# Side-chain preferences of a minibinder against a Bacillaceae SCP2 domain

A phenylalanine, presented on a helix beside an arginine and a leucine, is the most distinctive residue of the site considered here. It belongs to an SCP2 domain-containing protein from Bacillaceae, the target of a 76-residue minibinder.

Target sequence: MRERIDRFASEIQNKKHVLLLVNKLELCLKIEAESGTFYLSFKDGRVDFHETCMHAGYTASISGKDALLEQLFDGDLKLRQGVNMNHISTDCPFRSQLVLESLFYLARPLPV

Starting binder sequence: MQRVIDLILEAKDQSAAGDNRRAIEILAEAHREIKYLAAHASPGDTAGRRELAQHRDTVLSFMDNYSLLIWEAENN

Backbone model:
């Protein structure tokens, strides 16, 4: 689980076209998995991965089973589809869900 | 390529200000610029073509996002 989230954060920072998505994005995302709780902080045009709660807390959360969250971070599961099928639980506002879905898609590992 | 990036950032600003229709118009202009640059790119410029394809994917993704925001506002 940790490895997938770390890779996702790294891909965002290494891809110019994805970095445009995070420009001015302010979101601290809590990820509640079976294997643990993780945090992604989007601020100042950066994404930072943490395993402990930030001082300011978190803005929104995503919850699900490890396998489904791994598919989400691999870009194999669309966030809104996972939510509609009750595979993923979230309190993210609609705009944030759309941005996250774009991030999961654009940061996906390329085939080959 | 800088014009494409500038247009994407401007569209994001318009959406943040609540004008998603204008944001989509700006992204459509960015998409046209990408097509123009792709049509005039050297066949051997693989890196440039990859960069254009990446920005095209971003533009199309944002256009879809902003269309959904308009739909949500009109249906809620």
């Amino acid at each position: 689980m940790r490895e997938r989230i770390d890779r996702f954060a790294s891909e965002i920072q290494n891809k110019k076209h994805v970095l445009l998505l995070v420009n001015k994005l302010e979101l601290c995302l809590k990820i509640e998995a079976e294997s643990g709780t993780f945090y992604l902080s989007f601020k100042d045009g950066r994404v930072d991965f943490h395993e402990t709660c930030m001082h300011a807390g978190y803005t929104a959360s995503i919850s699900g089973k490890d396998a489904l969250l791994e598919q989400l971070f691999d870009g194999d599961l669309k966030l809104r589809q996972g939510v509609n099928m009750n595979h993923i639980s979230t309190d993210c506002p609609f705009r944030s869900q759309l941005v996250l879905e774009s991030l999961f898609y654009l940061a996906r590992p390329l085939p080959v | 390529m800088q014009r494409v990036i500038d247009l994407i950032l401007e569209a994001k600003d318009q959406s943040a200000a609540g004008d998603n229709r204008r944001a989509i118009e700006i992204l459509a202009e960015a998409h046209r610029e990408i097509k123009y640059l792709a049509a005039h790119a050297s066949p051997g410029d693989t890196a440039g073509r990859r960069e254009l394809a990446q920005h095209r994917d971003t533009v199309l993704s944002f256009m879809d996002n902003y269309s959904l925001l308009i739909w949500e506002a009109e249906n809620n």

In helix 3 of the starting binder, L68, L69 and E72 gather around that phenylalanine, target F94. Binder S61 and N65 hydrogen-bond to target S102, while Q54, H55 and T58 meet target H17. From helix 1, binder I8, L9 and K12 lie against target L20, D13 forms a salt bridge with target K24, and S15 hydrogen-bonds to target R95.

All structures and effects are computed rather than measured, with each effect drawn from a comparison of modelled interfaces. Every mutant is built on, and compared with, the best design up to that point, called the reference.

## 1. L68F

Predicted affinity decreases with L68F. Binder L68 rests against target F94 and L98, and the phenylalanine keeps these partners while also reaching target R80. Its neighbour L69, however, loses contact with F94, which suggests that the larger ring extends its reach at the expense of the existing packing.

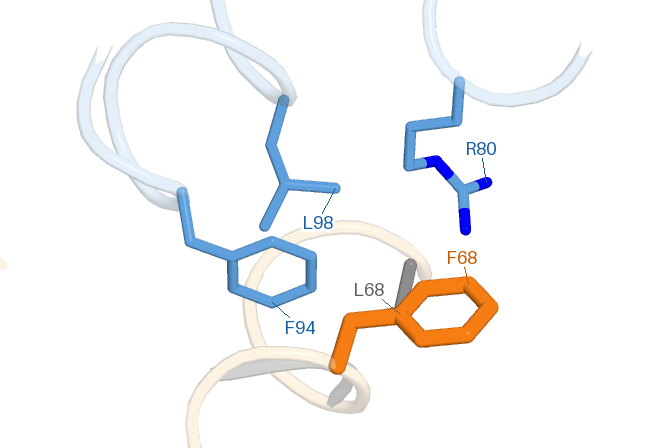
L68F beside target R80, F94 and L98, with the old side chain in gray, the new one in orange and target residues in blue. The close-ups each come from a single predicted structure, whose polar contacts are dashed; the discussion ignores those that don't recur across predictions.

## 2. F62L

F62L is expected to hurt badly. Binder F62, in helix 3, lies against target L21, whereas the mutant cannot be placed on the target with confidence. The smaller leucine may leave this hydrophobic junction underfilled, at least among the side chains of the starting design.

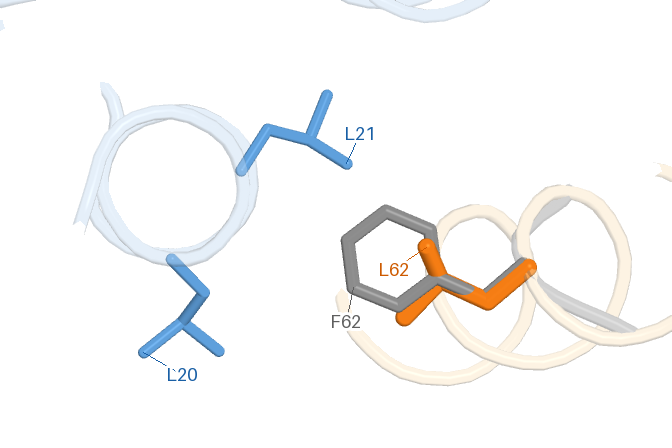
F62L laid onto the reference pose, with target L20 and L21.

## 3. L68I and L69D

Together, L68I and L69D sharply lower predicted affinity. Both binder leucines cover target F94 and L98, with L69 also touching R95, and no reliable complex emerges once they are replaced. A carboxylate against this largely nonpolar patch is a plausible cause, although its effect cannot be separated from that of the branched isoleucine.

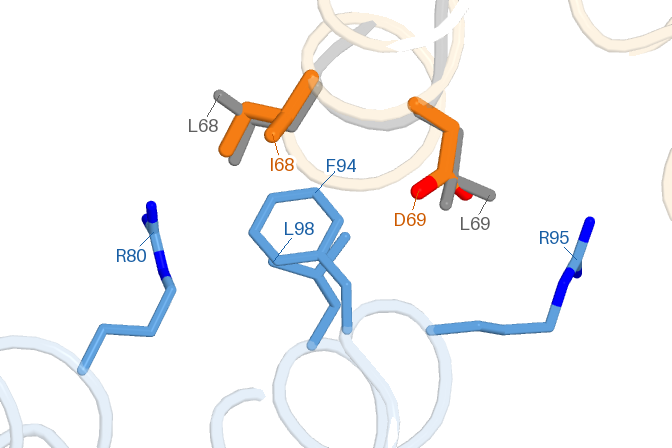
L68I and L69D superimposed on the reference pose, near target R80, F94, R95 and L98.

## 4. S61D

With S61D, predicted affinity decreases. Binder S61 hydrogen-bonds to target S102, but the aspartate forms salt bridges with target K24 and R95 in a different binding pose. These charge pairs apparently do not make up for leaving the original arrangement.

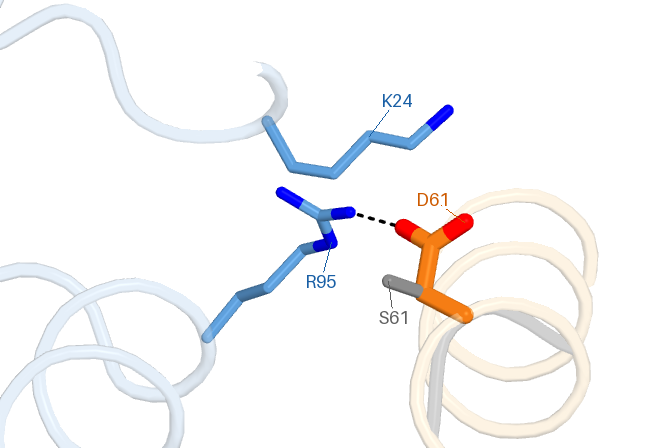
S61D with target K24 and R95, the old binder laid onto the new pose.

## 5. L69K

L69K brings a large decrease in predicted affinity. The binder's leucine sits among target F94, R95 and L98, and the lysine mutant has no dependable pose. Burying a positive charge next to R95 is probably costly, and the earlier aspartate mutant is consistent with a position that suits neither charge.

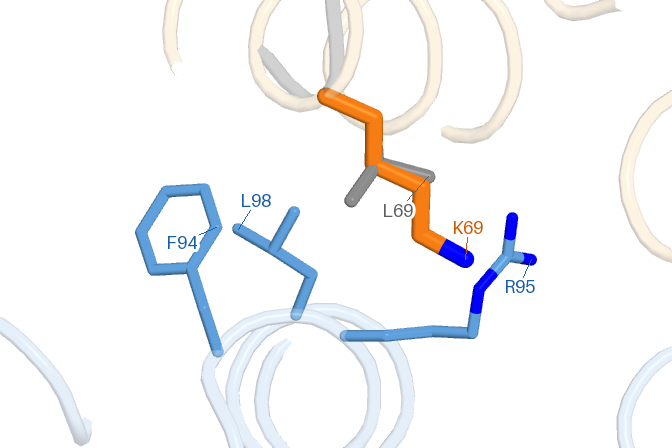
L69K overlaid on the reference pose, facing target F94, R95 and L98.

## 6. N65L

N65L is expected to hurt severely. Binder N65 lies against target L98 and hydrogen-bonds to its backbone and to target S102. Leucine is similar in size, but its side chain cannot form such bonds, which may be why the mutant's placement is uncertain.

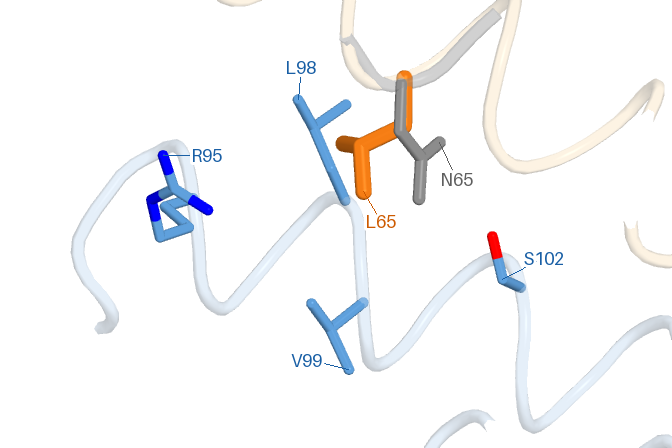
N65L laid onto the reference pose, among target R95, L98, V99 and S102.

## 7. H55Y

Predicted affinity increases with H55Y, and this mutant becomes the reference. Binder H55 touches target H17, while the tyrosine spans both H17 and L20. Binder K12 no longer packs against L20, but the longer aromatic side chain seems to more than compensate by covering the leucine from helix 3.

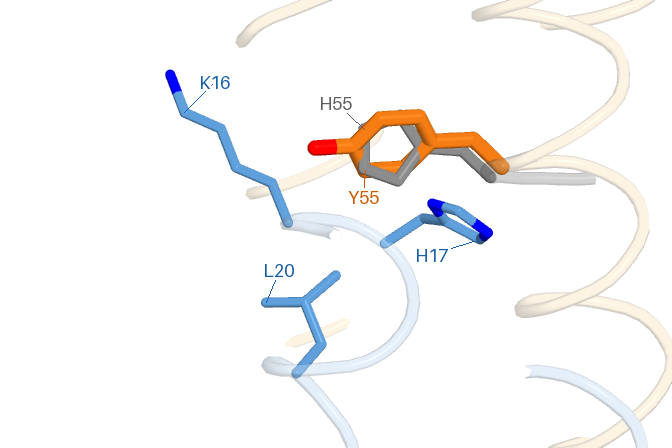
H55Y beside target K16, H17 and L20.

## 8. Q54Y

Q54Y lowers predicted affinity by a wide margin. Like the glutamine, the tyrosine contacts target H17, and it also reaches target L110. Meanwhile, binder T58 loses its hydrogen bond to the H17 backbone. The added bulk may shift this end of helix 3, trading a well-placed polar bond for a peripheral contact.

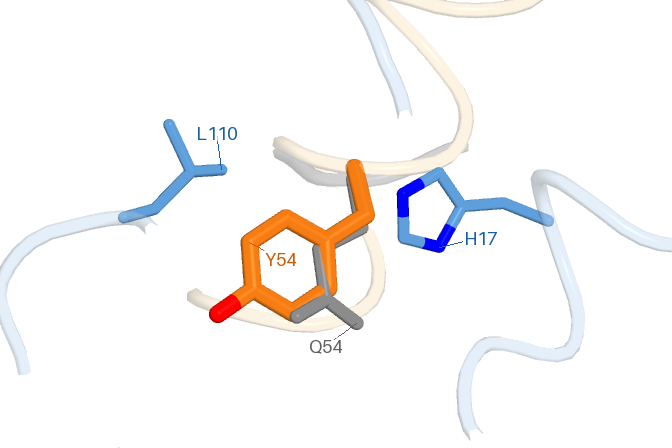
Q54Y with target H17 and L110.

## 9. S15A and N65S

The combination of S15A and N65S is expected to hurt greatly. In the reference, binder S15 hydrogen-bonds to target R95 through its backbone and side chain, and N65 links target L98 and S102. The mutant yields no trustworthy pose. Alanine lacks the hydroxyl and serine has less reach than asparagine, so either substitution could be responsible.

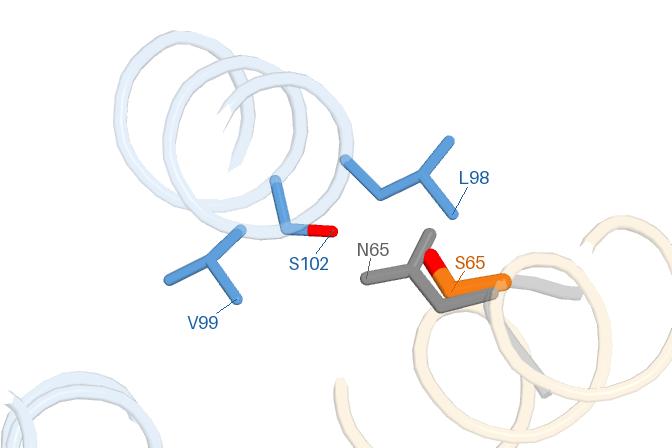
N65S superimposed on the reference pose, with target L98, V99 and S102.

## 10. Y55S and L69N

Predicted affinity falls steeply when Y55S is paired with L69N. Binder Y55 covers target H17 and L20, and L69 covers target F94, R95 and L98. Small polar replacements presumably weaken the packing at both ends of the helix 3 contact surface, but the pose is unresolved and neither substitution is isolated.

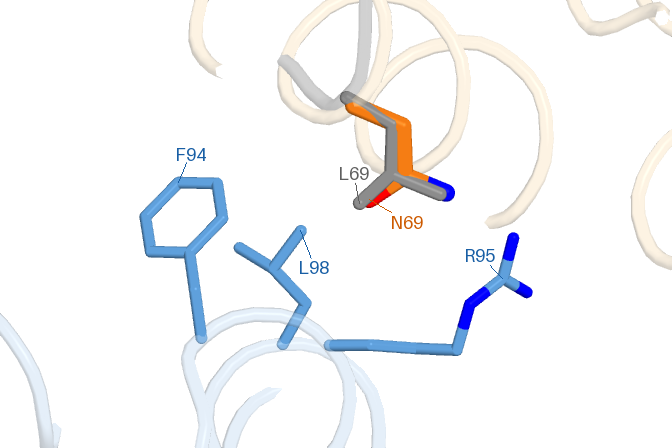
L69N overlaid on the reference pose, near target F94, R95 and L98.

## 11. Q54D

Q54D leaves predicted affinity about the same and is not carried forward. The aspartate lies against target H17, as the glutamine does. Binder position 54 thus appears to accept a shorter, charged side chain much more readily than a bulky ring.

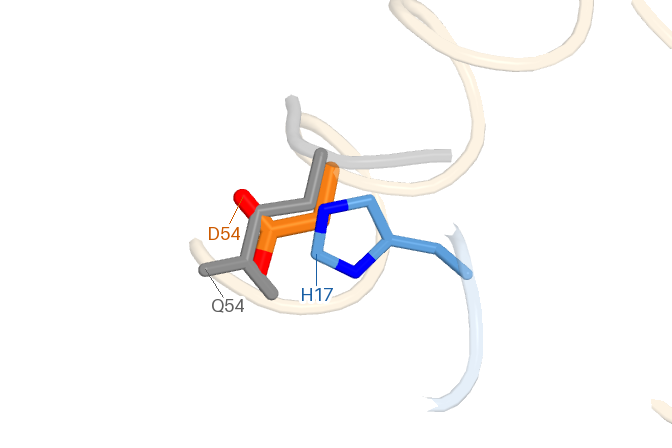
Q54D next to target H17.

## 12. L68M

L68M is expected to make little difference, so the reference keeps its leucine. Methionine preserves the contacts with target F94 and L98. A flexible hydrophobic chain can probably adapt to a space that the rigid phenylalanine of mutant 1 fits less well.

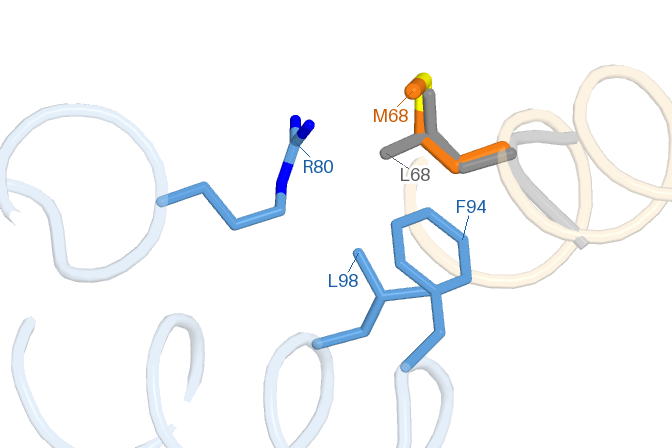
L68M beside target R80, F94 and L98.

## 13. S61V

S61V is expected to help, and it joins H55Y in the reference. The serine's hydrogen bond to target S102 gives way to valine packing against S102 and Y105. Considered alongside S61D, this suggests that the position favors a compact nonpolar group. A surface hydrogen bond can be worth little, since water offers the same interaction in the unbound state.

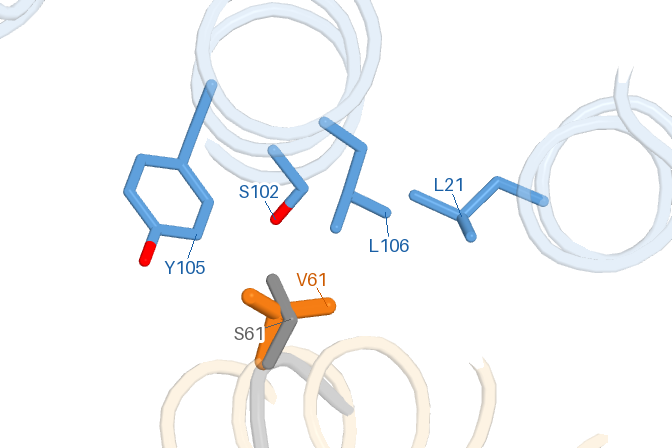
S61V among target L21, S102, Y105 and L106.

## 14. Y55E and E72F

A large drop in predicted affinity accompanies Y55E with E72F. At binder position 55, glutamate retains target H17 but loses L20. At position 72, phenylalanine contacts target F94 just as glutamate does, and elsewhere binder V61 gains target L106. Uncovering L20 is a reasonable explanation given mutant 7, though E72F may also contribute.

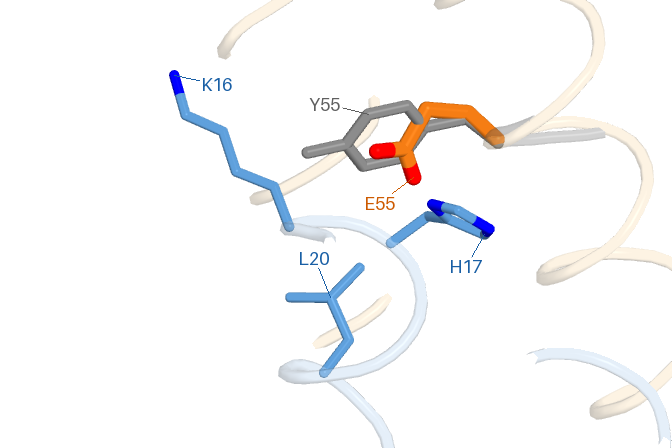
Y55E with target K16, H17 and L20.

## 15. I8R and N65W

I8R and N65W together are expected to hurt substantially. Binder I8 normally rests on target L20, and N65 bonds to target L98 and S102, but this mutant has no well-defined placement. A charge beside the target leucine and a large indole in the asparagine's space are both possible causes.

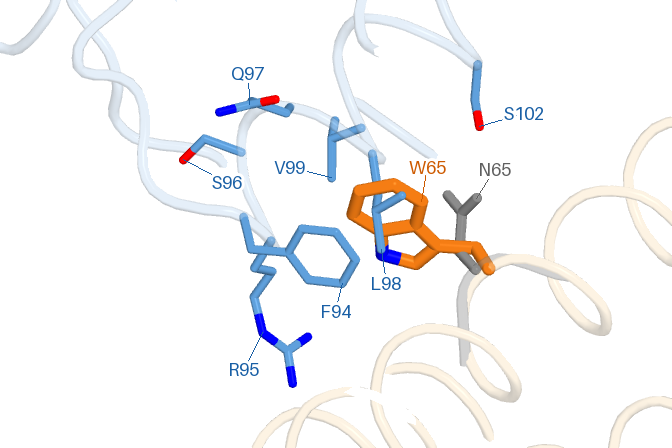
N65W laid onto the reference pose, with target F94 through V99 and S102.

## 16. K12H

Predicted affinity decreases greatly with K12H. Binder K12 hydrogen-bonds to the backbone of target L20 and N23, where a helix runs into a loop. Histidine instead leans against target K24, and binder F62 loses the contact it has with L20 in the current reference. The short ring probably cannot reach the backbone carbonyls available to the lysine's amino group.

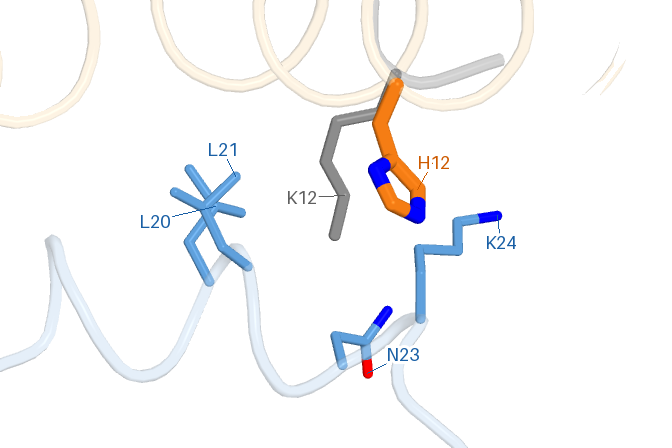
K12H near target L20, L21, N23 and K24.

## 17. N65L in the H55Y, S61V background

In this background, N65L decreases predicted affinity, though less severely than in mutant 6. The leucine packs against target L98 and V99 without the asparagine's hydrogen bonds to L98 and S102. Binder V61 gains target L106, but S15 loses its backbone bond to target R95 and L68 parts from target F94. The amide therefore seems to help position the wider interface.

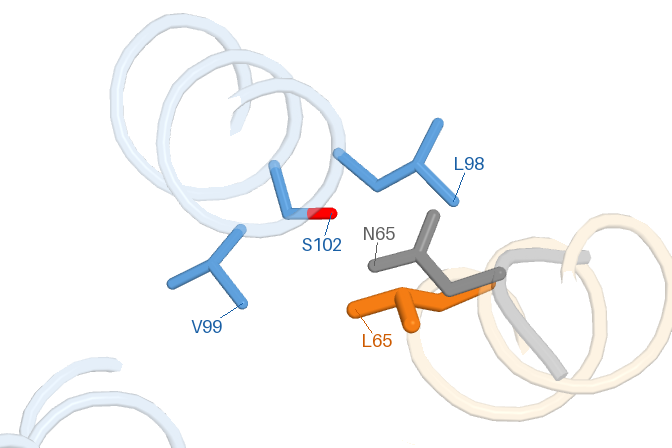
N65L beside target L98, V99 and S102.

## 18. F62L and D64R

Predicted affinity increases when F62L is combined with D64R, and both are retained. Binder F62 contacts target L20 and L21, whereas L62 only grazes L21. Binder D64 has no consistent partner, and R64 merely brushes target S102.

These direct contacts do not explain the gain, which may come from a resettling nearby. Binder T58 now packs against target L21, and K12 exchanges its bond to the target N23 backbone for bonds to the L21 backbone and the N23 side chain. F62L alone is strongly unfavorable in mutant 2, but H55Y and S61V have been added since, so neither new substitution can be credited separately.

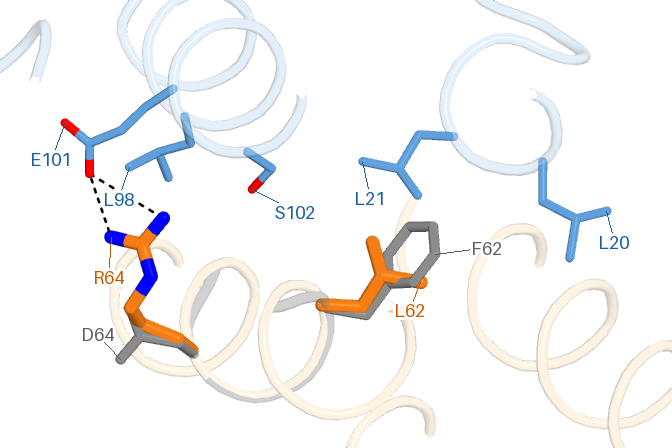
F62L and D64R with target L20, L21, L98, E101 and S102.

## The resulting design and the target's preferences

The best design of the series carries H55Y, S61V, F62L and D64R. Its interface is modelled with confidence, and its predicted affinity is far higher than that of the starting binder.

Final binder sequence: MQRVIDLILEAKDQSAAGDNRRAIEILAEAHREIKYLAAHASPGDTAGRRELAQYRDTVLVLMRNYSLLIWEAENN

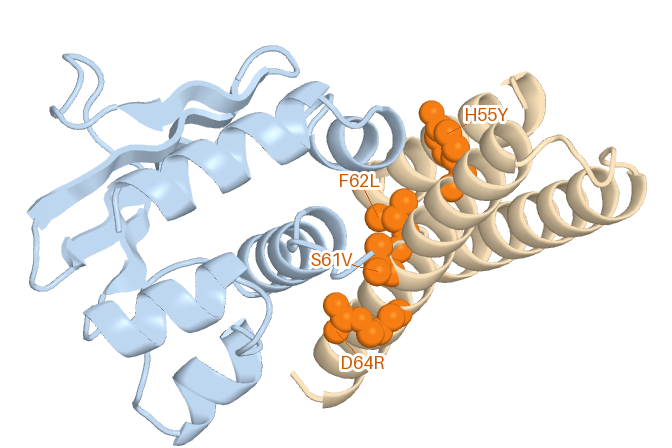
The whole final complex, with the target in pale blue, the binder in pale orange and side chains that differ from the start as orange spheres.

The predictions favor a binder that covers the target's hydrophobic patches with closely fitting side chains. Target L20 is enclosed by binder I5, I8 and L9 and by a tyrosine at position 55, which also meets target H17. Target F94 and L98 are best served by leucine at binder position 69 and leucine or methionine at 68. Between these patches, valine at position 61 suits target S102, Y105 and L106.

They also favor polar side chains where the target offers its backbone: lysine at binder position 12 for target L20 and L21, and asparagine at 65 for target L98, with a further bond to S102. Binder T58, S15 and D13 add polar contacts to target H17, R95 and K24 respectively, although none is varied alone.

The changes to avoid, according to these models, are a charge at binder position 69, aspartate at 61, histidine at 12, a bulky ring at 54 or 68, and loss of the amide at 65. Leucine at 62 depends on its surroundings and is supported only in the company of Y55, V61 and R64.